Mutating an antibody against ribosome-binding factor A

The target is ribosome-binding factor A from Clostridia.

Target sequence: MAVIESEFKKALSEVISEMKDPRISGMTSVTRIEISRDLSCAKAYISVYDDEKKKKSTFETLAHAEHFIKNEIGSKISIRRLPEIRFIPDYSIEYGSRINELLKKV

Starting antibody Fv, numbered sequentially along each chain: VH: EVQLVESGGGLVQPGGSLRLSCAASGFTLSDYKMHWVRQAPGKGLEWVGWIASPYYATNYADSVKGRFTISADTSKNTAYLQMNSLRAEDTAVYYCARGGDSRSRSASSSNKLDYWGQGTLVTVSS VL: DIQMTQSPSSLSASVGDRVTITCRASQDIRRFLAWYQQKPGKAPKLLIYSASSLQSGVPSRFSGSGSGTDFTLTISSLQPEDFATYYCQQTKNPPYTFGQGTKVEIK

Computed backbone of the complex, before any changes:
């Protein structure tokens, strides 16, 4: 599972980097992939460093493009079943940054 | 029924610019990836790049990256190749070709080039 | 980049001969391979996609086989109109590279 999740993460990152849609933030990164054991579902955790409007439009556009993204990934990796992709906001980077800033103020 | 017609080729000096057009008929351009492929005189085929219009997804060969830009105007059902900083080695017949249907559920068919235009010649010479 | 190497570079054959052209990828491309025919002065024409699927309108004497890194285009009974150059193309990852071509001459 860890190997498949790593390959999926790399492929997804490459596909997103190819998408020049202005509704997608240029500061979009894939932080973590969780794939179900039966390969039916992939949770893609996405960090977007941008204002709230741009974050919203990024996730809306990725969700709308799920079919296109899934097809592009299918050519890049060897996987028995190509999972449905859910794009989930990842706030862990923002949380870590807030903790670091609070610690510096002490 | 399906037709692709390239235009805009010609003679240009090194360092110059040229814009190629690929007018599509018989299908909706935004439903397919559109590719550019070139062939230098007496040489083989070289893939240049592609565009998938709905998400402005593009990719380019390293030999043209940063100098060439692929775009599309879906209202005119036309794809474009903007070529800047042209070099002698860019001299070629440029083809546009229809790639896979972006709506297809089969990834293996998504990049086959099933229809090609007649090509347009670009000559880069001083 | 995935390199595509065709063999032979050229060949001569008689009408009715069985002709085999091979294509090797520098890494595993599964079945993401297409074959094209190009006649002098013309655009390429798609023959085979997904390694072995025959494109609509292409004569059944053309067939493709292989997966992974080794692929073959076969013309079961060569016809005079098959005089052309043949290219393979990997369709797995950009850049979607072509083989260098195989010129088929009819005796």
């Amino acid at each position: 599972m860890a190997v498949i999740e790593s390959e999926f993460k790399k492929a997804l990152s490459e596909v997103i980097s190819e998408m020049k849609d202005p509704r997608i933030s240029g500061m979009t990164s894939v932080t973590r992939i969780e794939i179900s054991r039966d390969l039916s579902c992939a949770k893609a955790y996405i960090s977007v460093y941008d204002d709230e409007k741009k974050k919203k439009s990024t996730f809306e556009t990725l969700a709308h493009a799920e079919h296109f993204i899934k097809n592009e990934i299918g050519s890049k990796i060897s996987i028995r079943r190509l999972p449905e992709i859910r794009f989930i906001p990842d706030y862990s980077i923002e949380y870590g940054s807030r903790i670091n800033e609070l610690l510096k103020k002490v | 029924e399906v037709q692709l017609v390239e235009s805009g080729g010609g003679l240009v000096q090194p360092g110059g610019s040229l814009r190629l057009s690929c007018a599509a008929s018989g299908f909706t351009l935004s439903d397919y990836k559109m590719h550019w492929v070139r062939q230098a005189p007496g040489k083989g085929l070289e893939w240049v790049g592609w565009i998938a219009s709905p998400y402005y997804a593009t990719n380019y060969a390293d030999s043209v990256k940063g100098r060439f830009t692929i775009s599309a105007d879906t209202s005119k059902n036309t794809a474009y190749l903007q070529m800047n900083s042209l070099r002698a080695e860019d001299t070629a017949v440029y083809y546009c070709a229809r790639g896979g249907d972006s709506r297809s559920r089969s990834a293996s068919s998504s990049n086959k080039l099933d229809y090609w235009g007649q090509g347009t010649l670009v000559t880069v010479s001083s | 980049d995935i390199q595509m190497t065709q063999s032979p570079s050229s060949l001569s054959a008689s009408v009715g001969d069985r002709v085999t052209i091979t294509c090797r990828a520098s890494q595993d491309i599964r079945r993401f391979l297409a074959w094209y025919q190009q006649k002098p002065g013309k655009a390429p024409k798609l023959l085979i996609y997904s390694a072995s699927s025959l494109q609509s309108g292409v004569p059944s004497r053309f067939s493709g086989s292989g997966s992974g890194t080794d692929f073959t285009l076969t013309i079961s009974s060569l016809q005079p109109e098959d005089f052309a150059t043949y290219y393979c193309q990997q369709t797995k990852n950009p850049p979607y590279t072509f083989g260098q071509g195989t010129k088929v001459e009819i005796k």

Every structure and binding effect here is computed rather than measured.

Variant 1. Would heavy Y56N and S104I hurt how the starting antibody, our first reference, sticks to the target? Result: Yes, they are predicted to hurt badly. Heavy Tyr56 in CDR-H2 lies against target loop residues Lys20, Asp21 and Pro22, with a backbone hydrogen bond to Lys20, while heavy Ser104 in CDR-H3 hydrogen-bonds to target Asn71. The variant has no reliable placement. Asparagine probably cannot cover the loop as a ring does, though either mutation could be responsible.

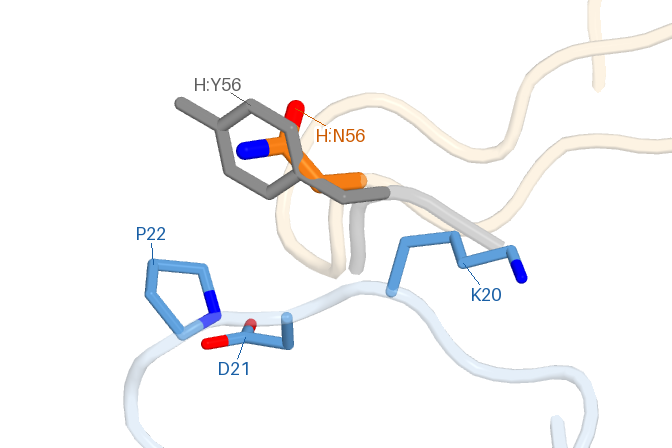
Heavy Y56N beside target Lys20, Asp21 and Pro22, with the old side chain gray, the new one orange and the target blue. These views use one predicted model apiece and draw its polar contacts as dashes; some don't hold up in repeat predictions, and the text doesn't count them.

Variant 2. I need a binder at least as good as the reference. Does heavy Y56P with light K92M clear that bar? Result: No, it is predicted to fall far short. The model cannot settle on a complex. Proline removes the ring and constrains a backbone that bonds to target Lys20. Light Lys92 in CDR-L3 bonds to target Ser75 through its backbone, which methionine could also do, so proline is the likelier cause.

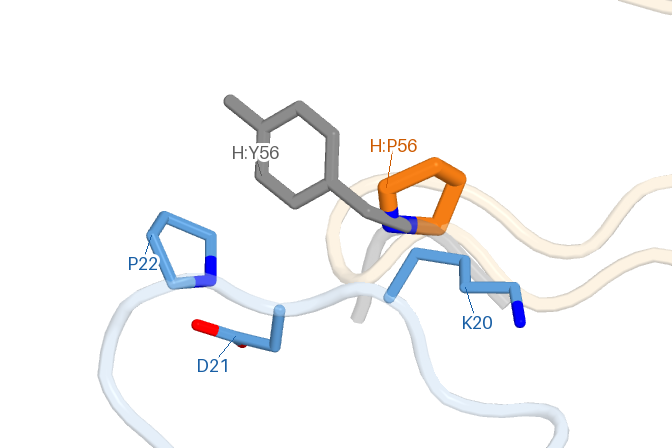
Heavy Y56P beside target Lys20, Asp21 and Pro22.

Variant 3. True or false: heavy Y55R and light F32Y would cost the antibody some binding. Result: True; much predicted binding is lost. Heavy Tyr55 in CDR-H2 nestles against target Met19, Ala65 and Phe68 and hydrogen-bonds to the backbones of Asp21 and His64. Light Phe32 rests on target Ser75. No dependable pose remains, plausibly because charged arginine suits that largely nonpolar patch poorly.

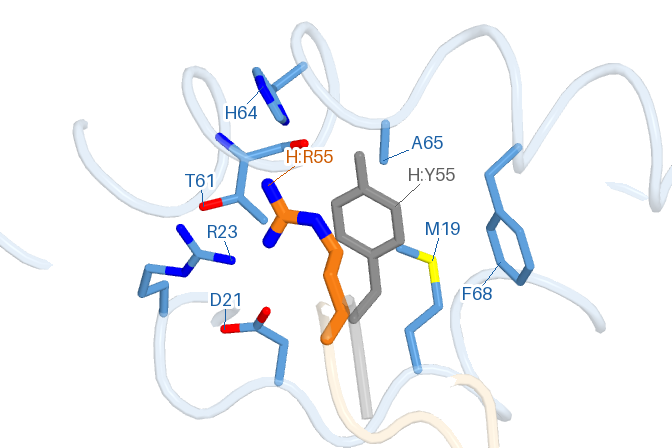
Heavy Y55R, overlaid on the reference pose, near target Met19, His64, Ala65 and Phe68.

Variant 4. Would heavy Y55R, heavy Y56K and light N93I weaken the antibody's hold? Result: Yes, severely, by prediction. Light Asn93 only grazes target Ser75 and Lys76, whereas the two heavy tyrosines cover the target's loop and neighboring helix. Trading both rings for flexible, positive side chains probably explains why no convincing complex forms.

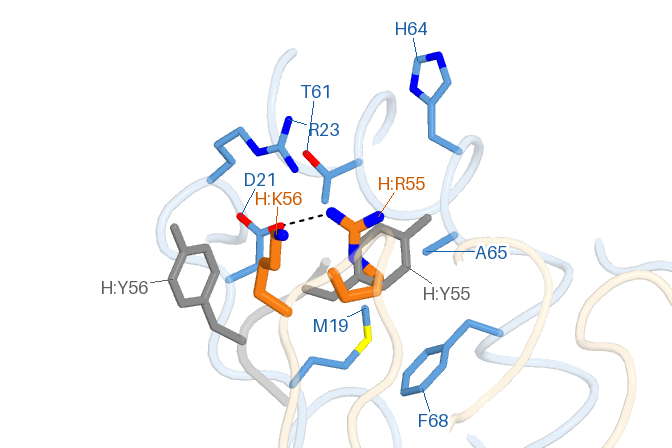
Heavy Y55R and Y56K near target Met19, Asp21, Arg23 and Phe68.

Variant 5. Does heavy S104T with light F32M at least match the reference? Result: No, its predicted binding falls short. Heavy Thr104 keeps the backbone hydrogen bond to target Asn71, but light Met32 in CDR-L1 loses the phenylalanine's contact with target Ser75. Heavy Arg105 also ends up near target Lys70, a pairing of like charges. The lost packing and the repulsion may both contribute.

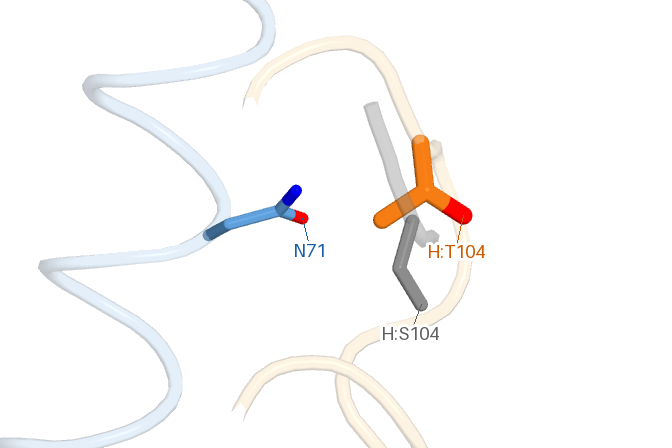
Heavy S104T beside target Asn71.

Variant 6. True or false: heavy A52N and light Y96G would cost binding. Result: True; the predicted loss is large. Heavy Ala52 in CDR-H2 sits against target Phe68, where a larger, polar asparagine may not fit. Light Tyr96 has no lasting target contact, but glycine could remove support for the binding loops. The variant's placement is too uncertain to separate these explanations.

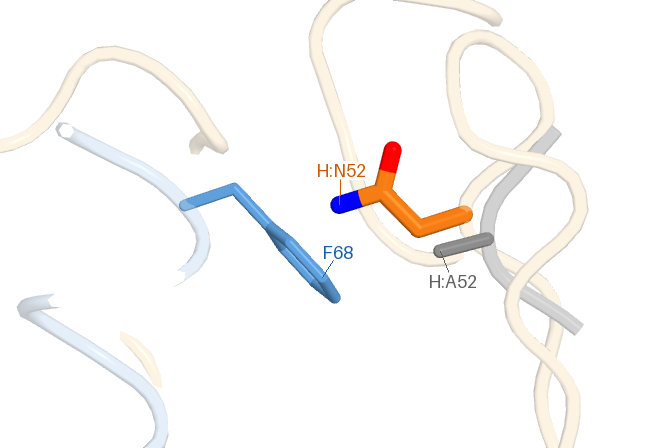
Heavy A52N beside target Phe68.

Variant 7. Would heavy P54E, heavy S109Y and light K92R hurt binding? Result: No, they should actually help, and this variant becomes the reference. Heavy Pro54 only brushes target Asp21 and Arg23, while Glu54 hydrogen-bonds to target His64. Light Arg92 keeps its backbone bond to target Ser75 and adds one to that residue's backbone. Heavy position 109 makes no steady contact either way. Elsewhere, heavy Arg105 gains a salt bridge to target Glu84, and heavy Tyr55 loses its Met19 packing and Asp21 bond. The new polar contacts seem to outweigh those losses.

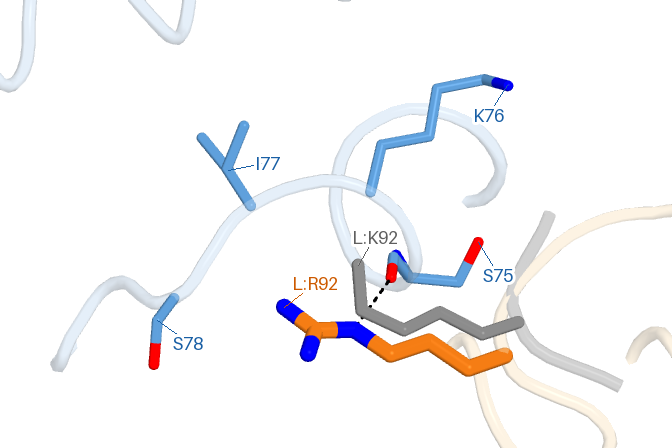
Light K92R near target Ser75, Lys76, Ile77 and Ser78.

Variant 8. I need something no worse than this reference. Does heavy A57S with light N93S qualify? Result: Yes, it is predicted to surpass it and becomes the reference. Heavy Ser57 in CDR-H2 keeps alanine's contact with target Phe68 but not Met19. Light Ser93 settles against target Ser75, and light Arg92 gains bonds to the backbones of target Gly74 and Ile77. Meanwhile heavy Asn59 lets go of target Glu18, and light Arg30 of target Ile77 and Ser78. The small serine may let CDR-L3 sit closer, though neither mutation is tested alone.

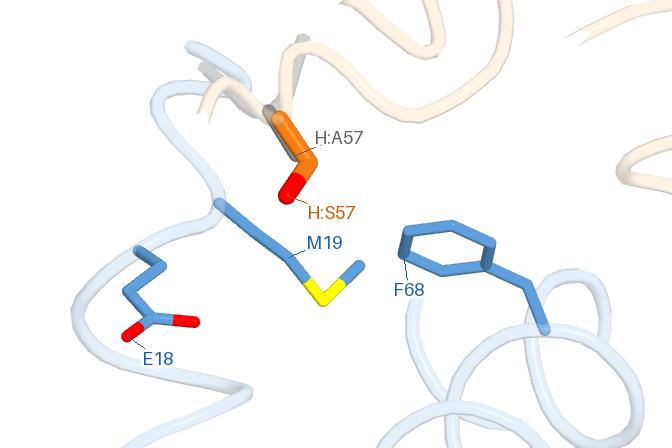
Heavy A57S near target Glu18, Met19 and Phe68.

Variant 9. True or false: heavy D101K and S102I would cost binding. Result: False; predicted binding improves, and both CDR-H3 mutations join the reference. Position 101 has no stable target contact before or after. Ser102 hardly reaches target Phe68, whereas Ile102 forms a backbone-to-backbone hydrogen bond with it. Heavy Glu54 gains a salt bridge and a backbone bond to target Arg23, and heavy Tyr55 regains target Met19. Because the new bond at 102 uses the backbone, the pair may work by reshaping the loop.

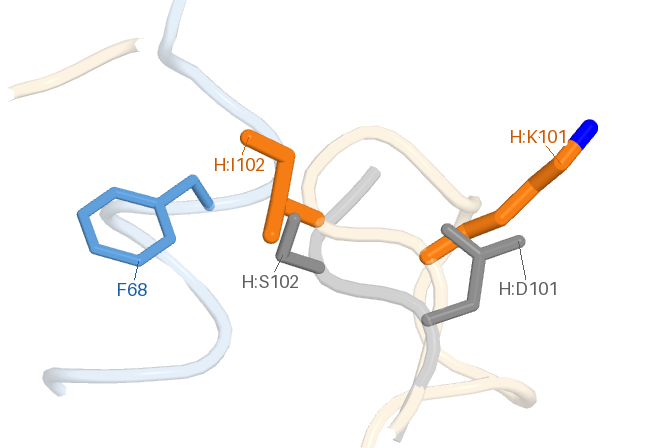
Heavy S102I and D101K, with target Phe68.

Variant 10. Would heavy A107G, light R30N and light R31N hurt binding? Result: Yes, they are predicted to hurt a great deal. None of these CDR-H3 and CDR-L1 positions holds a steady target contact in the current reference or the variant, so contacts do not explain the loss. Added flexibility or reduced positive charge might.

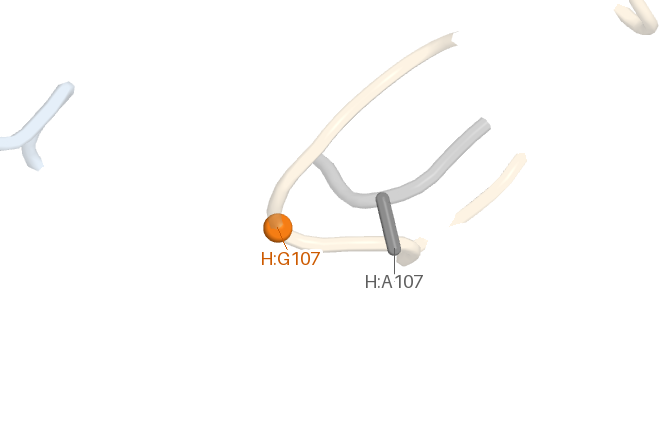
Heavy A107G, with the reference overlaid on the variant's pose and no target residue close enough to draw.

Variant 11. Does heavy Y55K with heavy R103Y measure up to the reference? Result: No, it is predicted to fall well short. Heavy Tyr55 now packs against target Met19, His64, Ala65 and Phe68 and hydrogen-bonds to His64. Heavy Arg103 in CDR-H3 also leans on His64 and bonds to its backbone. Replacing both leaves no trustworthy pose, probably because this helix loses two partners and lysine cannot mimic a ring.

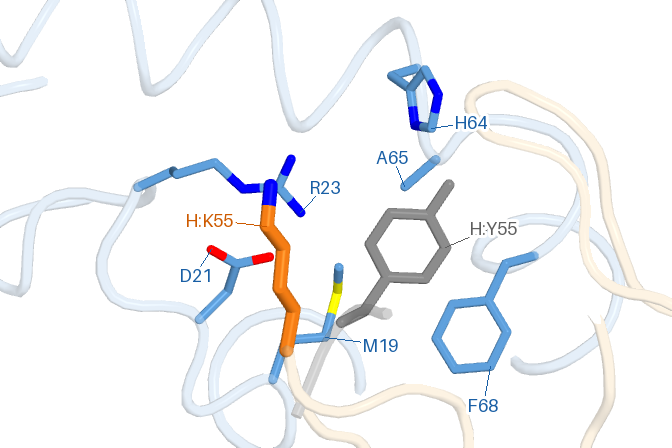
Heavy Y55K, overlaid on the reference pose, near target Met19, His64, Ala65 and Phe68.

Variant 12. True or false: heavy K112A and light Y96F would cost binding. Result: False; predicted binding is about the same, and the reference stays unchanged. Neither position, in CDR-H3 and CDR-L3 respectively, steadily touches the target before or after. The heavy lysine's charge and the light tyrosine's hydroxyl appear dispensable here.

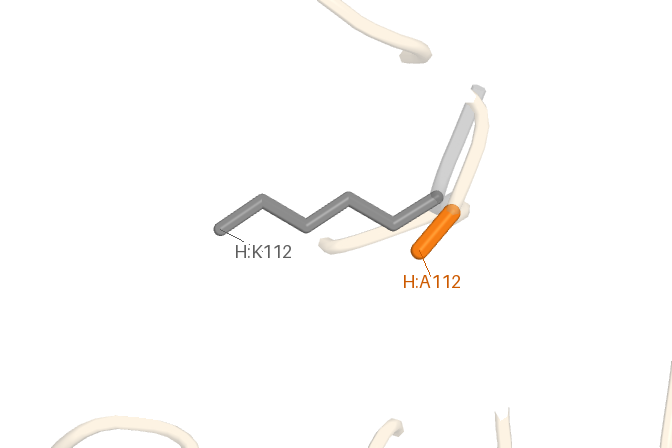
Heavy K112A, with no target residue close enough to draw.

Variant 13. Would heavy Y55M and S57Y hurt binding? Result: Yes, they are predicted to hurt. Heavy Met55 keeps target Ala65 and Phe68 but loses Met19 and every contact with His64. Heavy Tyr57 keeps serine's contacts with target Met19 and Phe68, adds Val15 and Glu18, and hydrogen-bonds to Glu18. Heavy Lys33 gains packing on target Phe68, but heavy Glu54 loses its bonds to target Arg23. The extra surface apparently cannot repay the lost polar anchors.

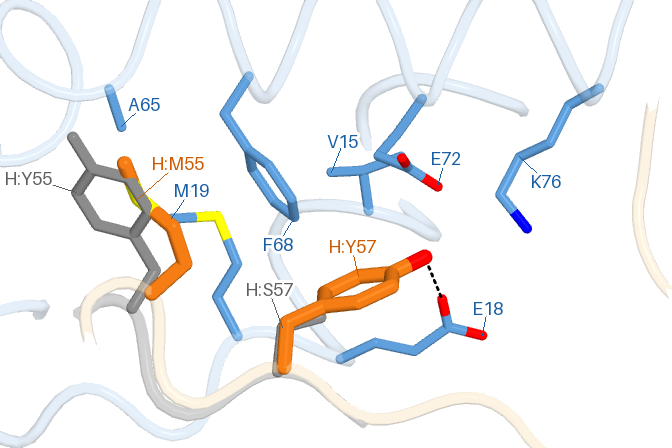
Heavy Y55M and S57Y near target Val15, Glu18, Met19, Ala65 and Phe68.

Variant 14. I need to at least equal the reference. Does heavy Y55D with light R30L do that? Result: No, its predicted binding is far poorer. The model finds no firm placement. Light Arg30 has no steady contact to lose, so suspicion falls on heavy Asp55, which is short and charged where tyrosine covers target Met19, Ala65 and Phe68. Light position 30 could still matter indirectly.

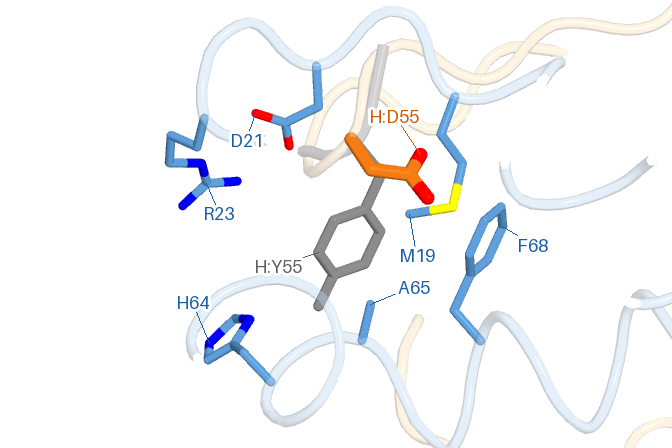
Heavy Y55D, overlaid on the reference pose, near target Met19, His64, Ala65 and Phe68.

Variant 15. True or false: heavy S57H and light S93F would cost binding. Result: True; predicted binding drops. Heavy His57 keeps target Met19 and Phe68 and adds packing and a hydrogen bond with Glu18. Light Phe93 still touches target Ser75, but its neighbor Arg92 loses the bonds to target Gly74 and Ile77. The bulkier residues may shift CDR-L3 out of position.

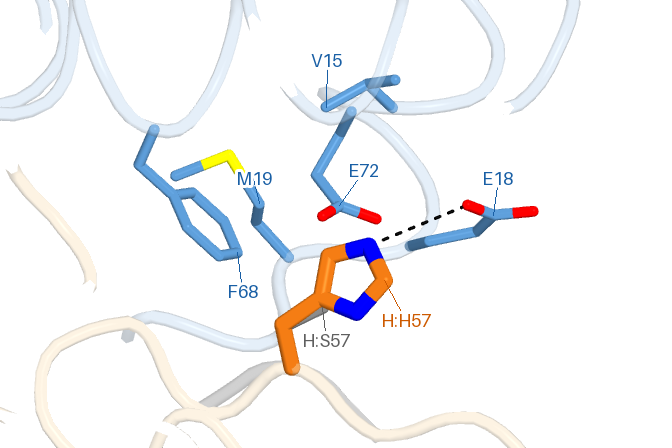
Heavy S57H near target Glu18, Met19 and Phe68.

Variant 16. Would heavy I102L and light P94W hurt binding? Result: Yes, a large loss is predicted. Heavy Leu102 packs against target Phe68 but lacks isoleucine's backbone bond to it. Light Pro94 skims target Ser75, while Trp94 makes no lasting contact. A new bond from light Arg30 to the backbone of target Ile79 does not compensate. Isoleucine's branching near the backbone and proline's rigidity may each help shape their loops.

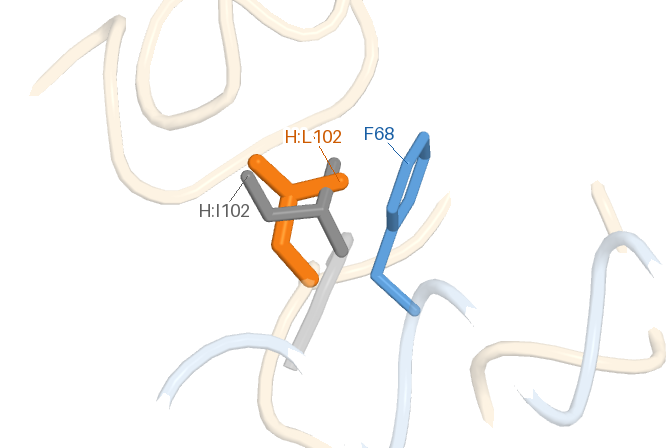
Heavy I102L beside target Phe68.

Variant 17. Does the combination of heavy Y55L, heavy R103F and light P94L meet the reference's standard? Result: No, it is predicted to miss by a wide margin. No credible pose emerges. Leucine and phenylalanine are hydrophobic, but their side chains cannot make the hydrogen bonds that heavy Tyr55 and Arg103 offer target His64. Losing light Pro94, at the edge of target Ser75, may also loosen CDR-L3.

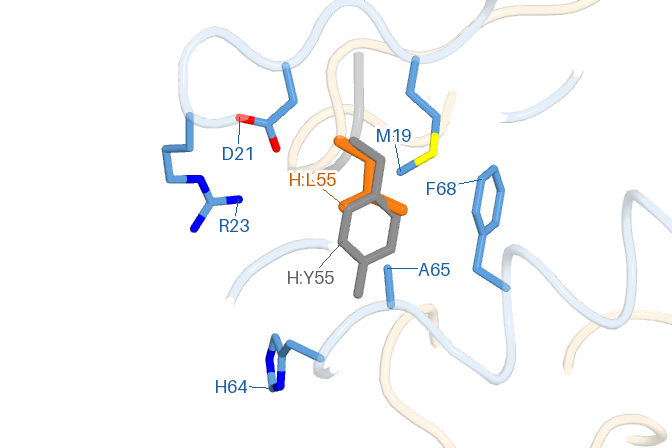
Heavy Y55L near target Met19, His64, Ala65 and Phe68.

The best design overall is variant 9, which carries heavy P54E, A57S, D101K, S102I and S109Y and light K92R and N93S. It has a confidently modelled interface and is predicted to bind far better than the starting antibody.

Final sequence: VH: EVQLVESGGGLVQPGGSLRLSCAASGFTLSDYKMHWVRQAPGKGLEWVGWIASEYYSTNYADSVKGRFTISADTSKNTAYLQMNSLRAEDTAVYYCARGGKIRSRSASYSNKLDYWGQGTLVTVSS VL: DIQMTQSPSSLSASVGDRVTITCRASQDIRRFLAWYQQKPGKAPKLLIYSASSLQSGVPSRFSGSGSGTDFTLTISSLQPEDFATYYCQQTRSPPYTFGQGTKVEIK

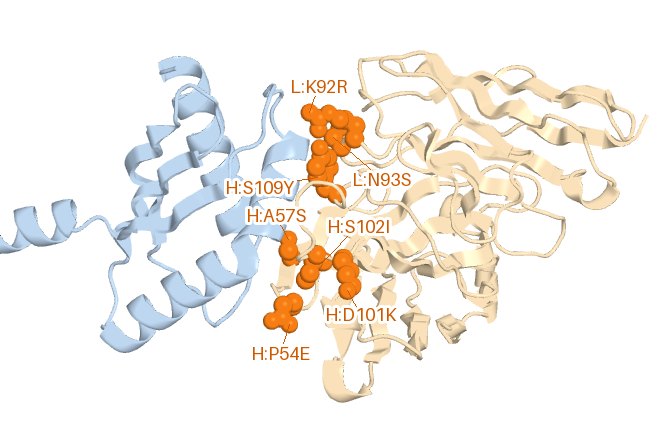
The final complex, with the target pale blue, the antibody pale orange and the side chains that differ from the start as orange spheres.

What does this target want from a binder? The predictions favor aromatic cover for its loop from Met19 to Pro22 and the adjoining helix, supplied by heavy Tyr55 and Tyr56. Target Phe68 is the hub: heavy Trp50, Tyr55 and the small Ala52 and Ser57 pack around it, and heavy Ile102 bonds to its backbone. Heavy Arg103 joins Tyr55 in hydrogen-bonding to target His64, while heavy Arg105 and Tyr109 rest on target His67 and Asn71 in the final model.

Around this core, the predictions favor complementary charges, with heavy Glu54 facing target Arg23 and heavy Lys33 facing target Glu72. They also favor a long hydrogen-bond donor at light 92 for the backbones of target Gly74 and Ile77, next to a small residue at light 93 against target Ser75.

They disfavor replacing either heavy tyrosine at 55 or 56, enlarging heavy 52 or putting a ring at heavy 57, and replacing heavy Ile102, heavy Arg103, light Arg30 or light Pro94. Every variant combines mutations, so these preferences for individual positions remain inferences.